Researcher: The surface in question is a helix and its neighbouring strands on HxsD, a His-Xaa-Ser system protein from Stenotrophomonas. A nanobody covers it.

Target: MESSELAVDRTLYSDEEVVRAAHRLSGMCHVELITRSEALVVVVRAPEGQTLRRDLKSRFYSDLVDEKLRSLVRVETQGLHQELVRAALAQAMPRSVAGS

Starting nanobody: QVQLVESGGGLVQAGGSLRLSCAASGFIFSRADMGWYRQAPGKEREFVAAIHRNGYMKYYADSVKGRFTISRDNAKNTVYLQMNSLKPEDTAVYYCAVFYGGNPLKPSYRDYWGQGTQVTVSS

The predicted pose of the binder on its target:
């Protein structure tokens, strides 16, 4: 059975980002996450009778960067979401503020 | 309303095996990520293993990788933890959990926990 290990530095990426990126791979292969003190190790294994794709590492790191960007956008928009909810609860919708 | 009932714990000699079961009810089991944490006396609850709702993605603590195997049976609404090559340091209360936060490695207030089952490994 062919397998590959991809270690991710936990000081650079959150566990949630790694989990989400690893989940994208689980449609193509078996995925195991191993928790170590300074790293999350992503172990991928080819399905029986198959070989691992050669681009798997680059796909994982691309997905990981995408998840980091989604996390950054989520943090930056949390305050706006709270303001939109507060404005809606203030009654009589003097305006509907989309985005800003 | 969520209920998680662990079973299969007990006393076993080092090198032995146990299989823990967690029977779940009160939610749609096939849509839930589930797993196990454990707590030894005087220590904080620590992650052991988890399994994604798709059954293809699994999580293990380094200390149990290669010895423990997590699995699920959606027809029985049950999660299993097969524990082989048990060591005295595996002695703890083992808790089943359902992880609504979506990250078994970072428990949230939305997660639910069972009452625990005692595992004791004698030397």
């Amino acid at each position: 059975m062919e397998s590959s290990e991809l270690a991710v530095d936990r000081t650079l990426y959150s566990d949630e980002e790694v989990v989400r990126a690893a989940h994208r791979l689980s449609g193509m292969c078996h995925v195991e996450l191993i928790t170590r003190s300074e790293a999350l190790v992503v172990v991928v294994r080819a399905p029986e009778g198959q070989t691992l794709r050669r681009d798997l590492k680059s796909r994982f790191y691309s997905d990981l960067v995408d998840e980091k960007l989604r996390s950054l956008v989520r943090v930056e928009t949390q305050g706006l979401h709270q303001e939109l909810v507060r404005a809606a609860l203030a009654q009589a919708m003097p305006r509907s503020v989309a985005g800003s | 309303q969520v209920q998680l009932v662990e079973s299969g714990g007990g006393l076993v000699q080092a090198g032995g095996s146990l299989r823990l079961s967690c029977a779940a009810s009160g939610f749609i089991f096939s849509r839930a990520d589930m797993g196990w944490y454990r707590q030894a006396p005087g220590k904080e609850r620590e992650f052991v293993a988890a399994i994604h709702r798709n059954g293809y993605m699994k999580y293990y603590a380094d200390s149990v990788k290669g010895r423990f195997t997590i699995s699920r049976d959606n027809a029985k609404n049950t999660v299993y933890l097969q524990m082989n090559s048990l060591k005295p340091e595996d002695t703890a209360v083992y808790y089943c959990a359902v992880f609504y936060g979506g990250n078994p490695l970072k428990p949230s207030y939305r997660d639910y926990w069972g009452q625990g089952t005692q595992v004791t490994v004698s030397s």

Modeller: All structures and outcomes here are computed, not measured. Numbering is sequential along each chain rather than by an antibody scheme. The nanobody's CDR2 pairs backbone to backbone with the target strand around V31 and L33, while CDR3 reaches target D15, T35 and L40.

Researcher: Binder G102, in CDR3, has no steady contact. Which way, if any, does G102A move binding?

Modeller: Downward, in the prediction. Alanine grazes target E16, V19 and R20, while binder F47 loses target T35 and binder L105 loses target L40. The methyl may shift the loop.

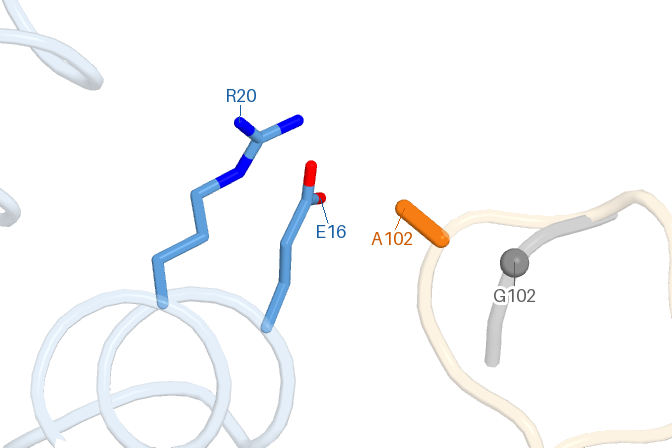
G102A near target E16 and R20, with the old side chain gray, the new orange and the target blue. The close-ups each come from a single predicted structure, whose polar contacts are dashed; a bond that most other predictions lack is treated as absent in the text.

Researcher: Binder M57, in CDR2, packs against target V19, A22, H23, V31 and L33. Should I worry about M57L?

Modeller: No, it should enhance binding, and it becomes the running best. Leucine keeps all but V19, probably filling this largely hydrophobic helix-strand groove with less flexibility to lose.

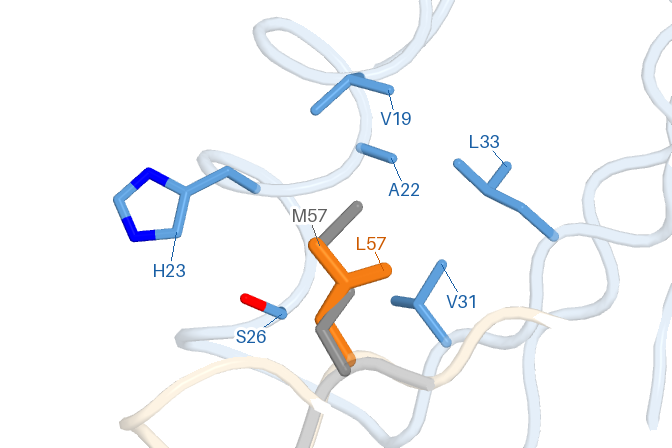
M57L among target V19, A22, H23, V31 and L33.

Researcher: Binder Y56 rests on target H30 and pairs with V31's backbone. Does Y56D improve affinity?

Modeller: No, predicted affinity drops sharply, with no reliable pose. A charged carboxylate may be costly to bury beside the paired strands.

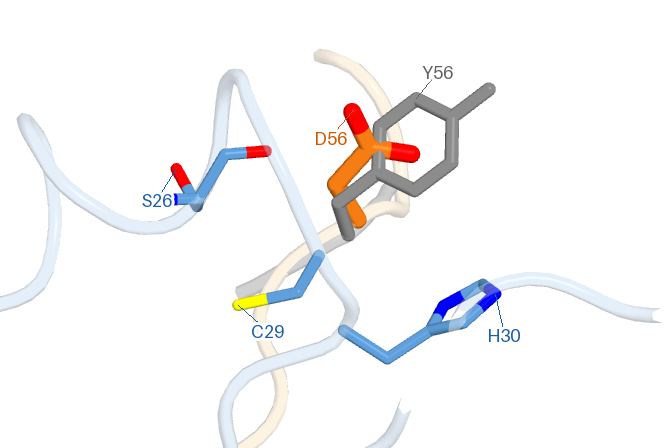
Y56D overlaid near target S26, C29 and H30.

Researcher: Binder L105, in CDR3, lies against target D15, T35 and L40. Is L105K likely to be stickier?

Modeller: No, far less sticky in the model, which cannot place it confidently. Despite target D15's negative charge, this spot seems to prefer a nonpolar group.

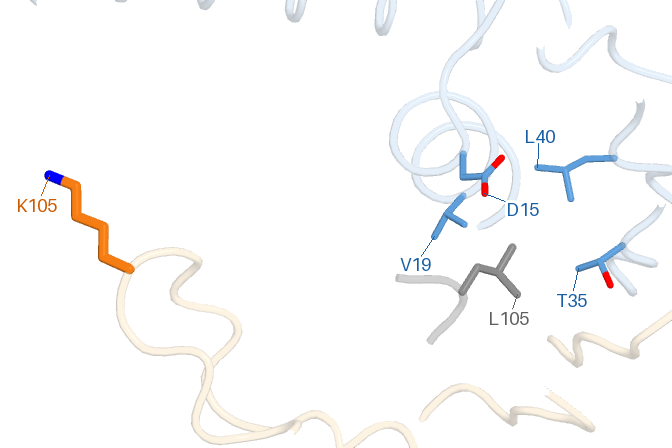
L105K overlaid near target D15, T35 and L40.

Researcher: Claim: L105Y, replacing that same leucine, binds about as well as the running best. True or false?

Modeller: False; it is predicted to bind much worse. Tyrosine keeps those contacts, but binder F47 loses target T35, perhaps crowded out by the ring.

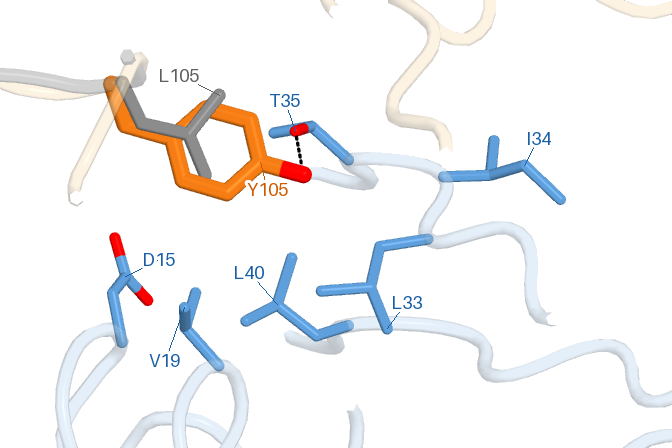
L105Y beside target D15, T35 and L40.

Researcher: Y56R+L57V+Y59N+L105Y changes those three sites plus binder Y59, which covers target V19 and L33. Which way does binding go?

Modeller: Steeply downward in the model, without a dependable pose. L105Y hurts alone, and smaller residues at 57 and 59 may strip hydrophobic cover.

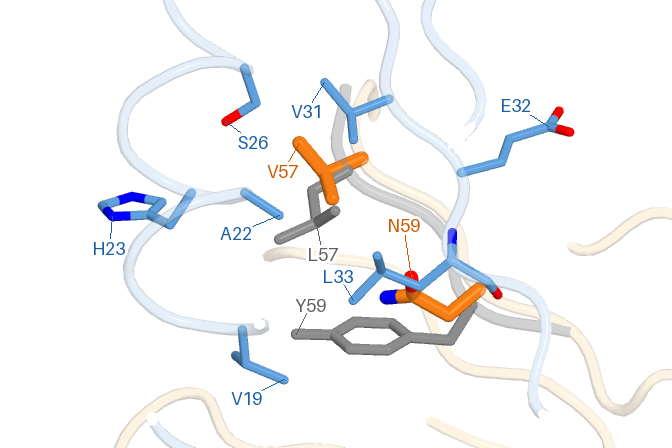
L57V and Y59N overlaid near target V19, A22, H23 and L33.

Researcher: Could Y59F alone, over target V19 and L33, wreck binding?

Modeller: No, predicted binding improves, making this the running best. Phenylalanine keeps both contacts, and these nonpolar partners presumably have no use for a hydroxyl.

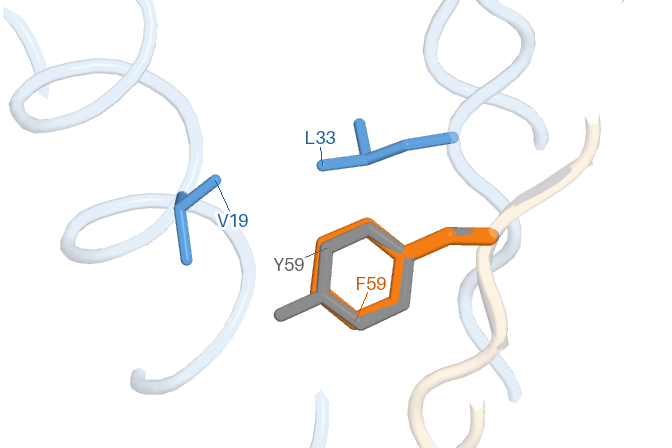
Y59F against target V19 and L33.

Researcher: Binder N54 hydrogen-bonds to target S26, and binder K58 pairs with the backbone of target V31 and L33. Binder L57 now touches target A22, H23 and V31; binder N103 brushes target D15, E16 and V19. Does N54Y+L57V+K58S+N103Q improve affinity?

Modeller: No, computed affinity falls greatly, and the pose is uncertain. Losing the S26 bond or groove packing could contribute, but neither is isolated.

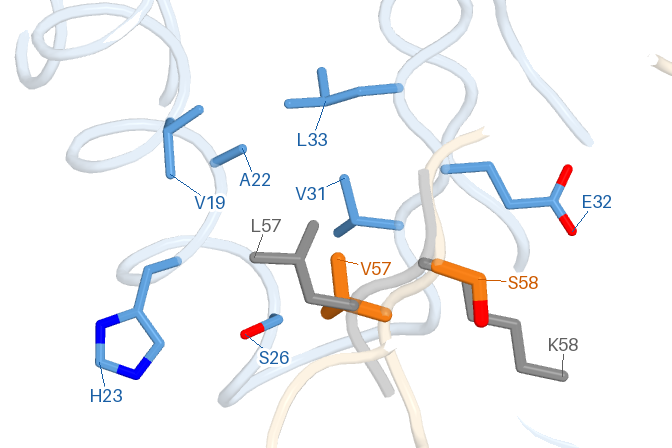
L57V and K58S overlaid near target A22, H23, V31 and L33.

Researcher: Is L57A, in the groove at target A22, H23 and V31, likely to be stickier?

Modeller: No, it is predicted to be far less sticky, with no convincing pose. Alanine probably leaves the groove underfilled.

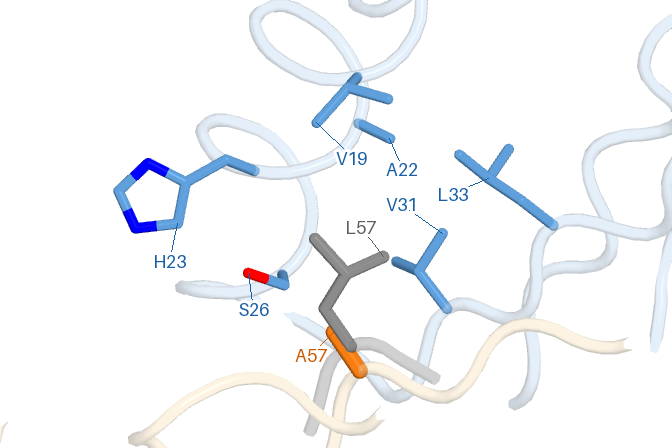
L57A overlaid near target A22, H23 and V31.

Researcher: Claim: F59Q, replacing the ring on target V19 and L33, matches the running best. True?

Modeller: False; modelled binding is much worse, and no trustworthy pose emerges. A polar amide likely covers those hydrocarbon side chains poorly.

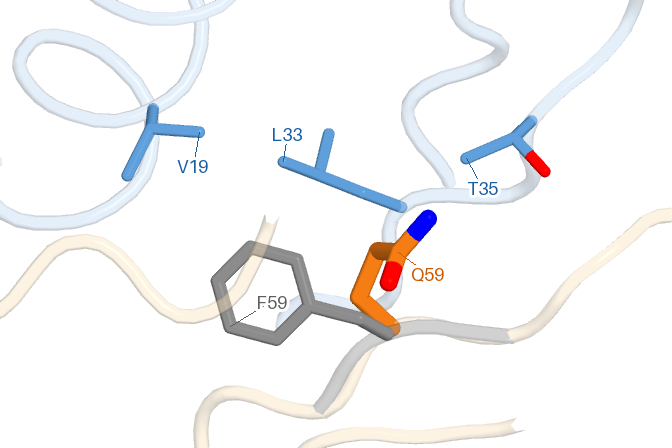
F59Q overlaid near target V19, L33 and T35.

Researcher: Binder H52 packs and hydrogen-bonds with target H23. Binder Y56, N103 and L105 sit as described. Where does H52N+Y56L+N103L+L105M take binding?

Modeller: Far downward, by prediction. Binder L103 gains packing on target D15, E16 and V19, but binder N52 only skims target H23. Binder L56 trades target H30 for S26, binder M105 misses target D15, and binder N54's hydrogen bond disappears. Lost polar contacts may outweigh new packing, though blame cannot be apportioned.

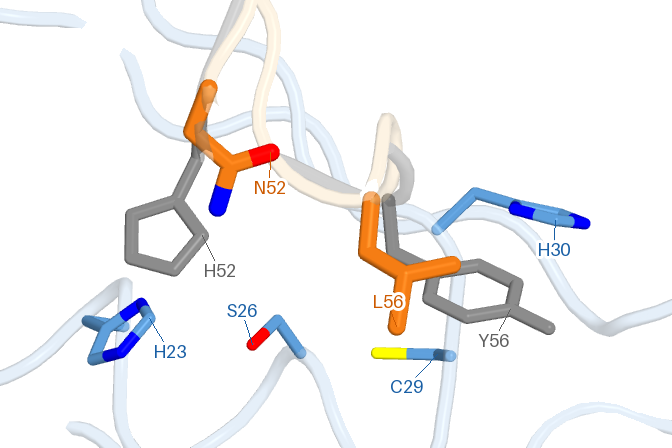
Y56L and H52N beside target H23, S26 and H30.

Researcher: Binder F29 and M34, in CDR1, make no steady contact. Binder Y56 rests on target H30, and binder G102 now grazes target V19. Should F29Y+M34E+Y56N+G102E worry me?

Modeller: No, it should bind better, and all four edits enter the running best. Binder N56 keeps the backbone pairing and adds hydrogen bonds to target H30 and the backbone of S26. The other three contact little or nothing. Binder L105 gains target V19, while binder Y60 loses target E32. The new bonds plausibly help, but no mutant isolates Y56N.

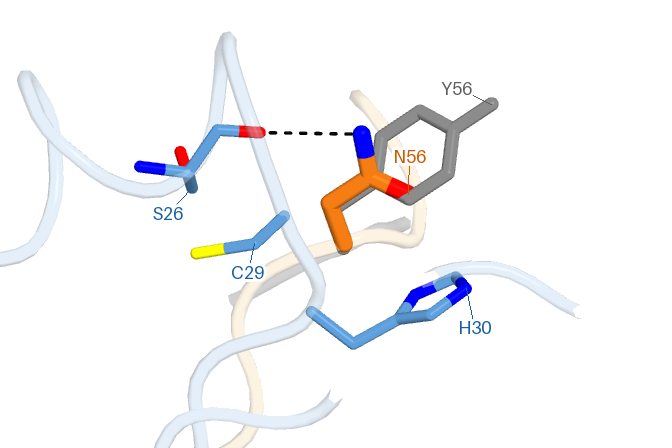
Y56N beside target S26, C29 and H30.

Researcher: Does N56R, replacing the asparagine bonded to target S26 and H30, improve affinity?

Modeller: No, predicted affinity is about steady, so asparagine stays. Arginine packs against both and hydrogen-bonds to target G27's backbone, apparently a fair exchange.

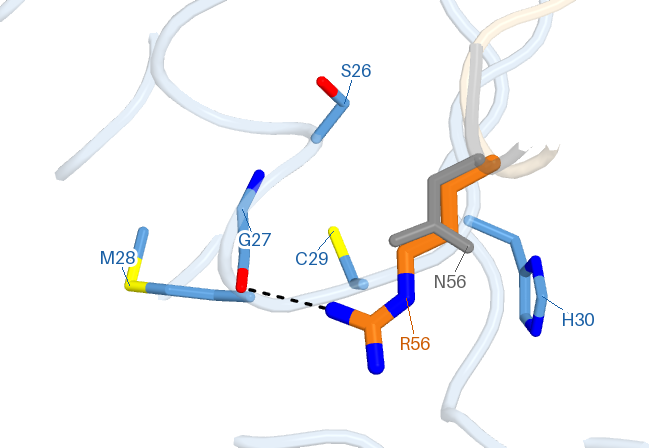
N56R beside target S26, G27 and H30.

Researcher: N54S+N56R+K58T+F59Y alters the binder's contacts with target S26, H30, the paired strand and V19. Stickier?

Modeller: No, far less sticky as modelled, with no credible pose. N56R alone is tolerated, so suspicion falls on the others, including F59Y, which reverses an earlier gain.

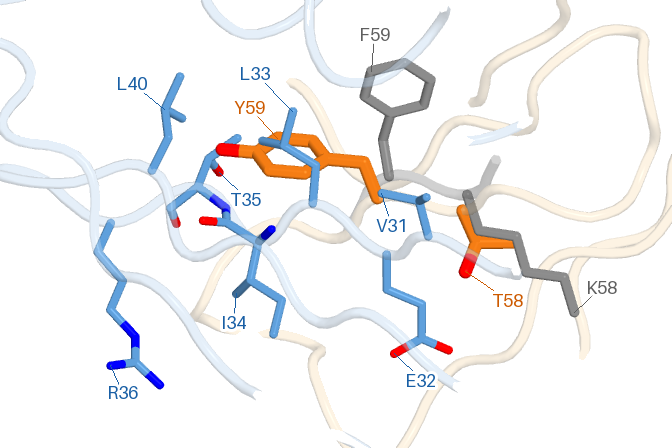
F59Y and K58T overlaid near target V31, E32 and L33.

Researcher: Claim: N54P+L57A+K58R+F59V, changing the residues at target S26, the groove, the strand and V19, binds like the running best. True?

Modeller: False; it is expected to bind much worse, and its placement is unresolved. L57A is damaging alone and might be enough.

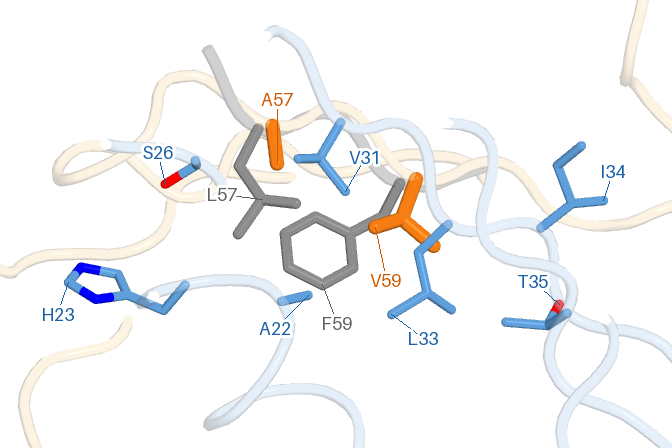
L57A and F59V overlaid near target A22, H23, V31 and L33.

Researcher: Binder N54 hydrogen-bonds to target S26. In what direction does N54D move binding?

Modeller: Sharply downward in the prediction, leaving no reliable pose. Aspartate has nearly the same shape, so its charge or the missing amide donor is the likely cause.

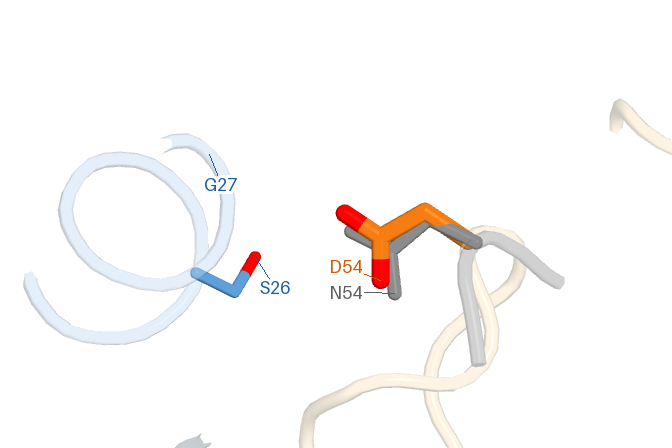
N54D overlaid near target S26 and G27.

Researcher: N54Y+N56G+L57G+L105G replaces binder side chains touching target S26, H30, the groove and L40. Might that wreck binding?

Modeller: Yes, binding is predicted to worsen greatly, with no settled pose. The glycines remove interface side chains and may loosen the loops.

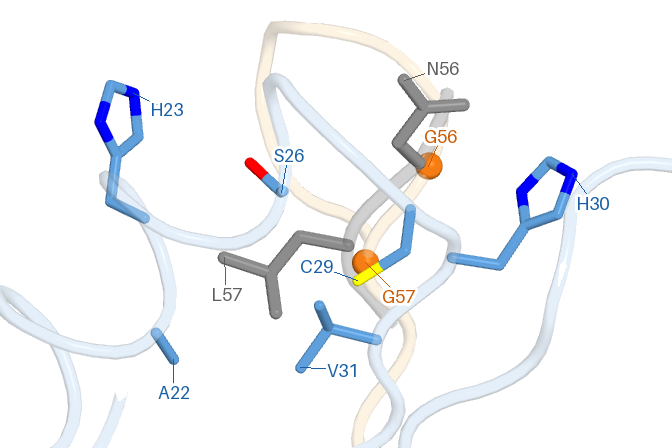
N56G and L57G overlaid near target H23, S26, H30 and V31.

Researcher: Does N54D+L57G+K58Y+N103D improve affinity? The old residues meet target S26, the groove, the strand and, lightly, D15, E16 and V19.

Modeller: No, computed affinity plunges, and the pose is doubtful. N54D already hurts alone, and glycine presumably empties the groove.

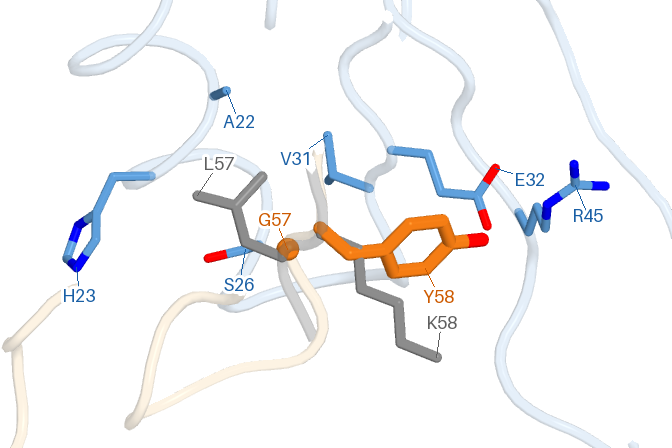
L57G and K58Y overlaid near target A22, H23, V31 and E32.

Researcher: Binder K58 meets target V31 and L33 through its backbone. Is K58I likely to be stickier?

Modeller: No, likely unchanged by prediction, so lysine stays. The pairing persists and binder Y60 regains target E32. Backbone bonds probably matter more here than lysine's charge.

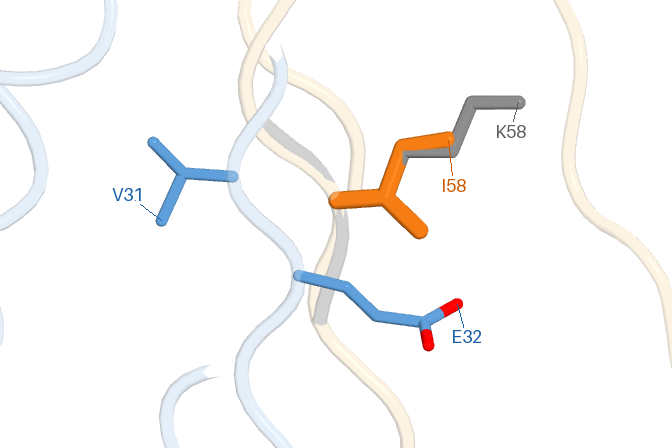
K58I beside target V31 and E32.

Researcher: Which design is best overall, and what does this target want?

Modeller: The best carries F29Y+M34E+Y56N+M57L+Y59F+G102E. It has a confidently modelled interface and is predicted to bind far better than the start.

Final nanobody: QVQLVESGGGLVQAGGSLRLSCAASGFIYSRADEGWYRQAPGKEREFVAAIHRNGNLKFYADSVKGRFTISRDNAKNTVYLQMNSLKPEDTAVYYCAVFYGENPLKPSYRDYWGQGTQVTVSS

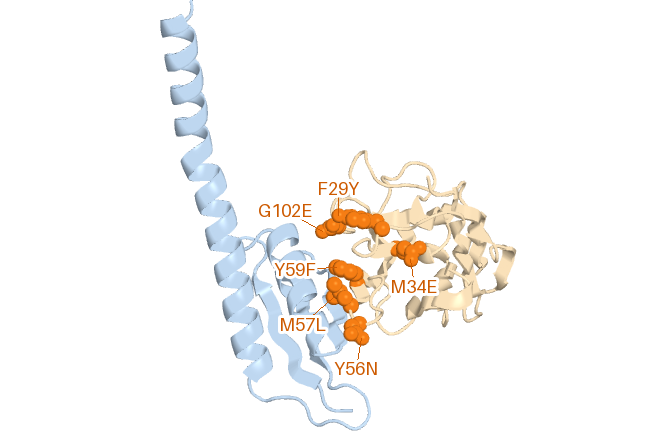
The final complex, with the target pale blue, the binder pale orange and changed side chains as orange spheres.

Modeller: The predictions favor a paired strand flanked by well-fitted hydrophobic side chains. Binder 56, 58, 60 and 62 make backbone bonds along target V31, L33 and T35. The binder's framework residues D62 and K65 form salt bridges with target R36 and E32, though no edit tests them.

On the binder, the favored choices are leucine at 57 for the groove, phenylalanine at 59 over target V19 and L33, and leucine at 105 against target T35 and L40. Asparagine suits 54, bonding to target S26. Position 56 accepts asparagine or arginine, and 58 accepts lysine or isoleucine. The predictions argue against aspartate at 54 or 56, a small residue at 57, a polar one at 59, lysine or tyrosine at 105, and alanine at 102.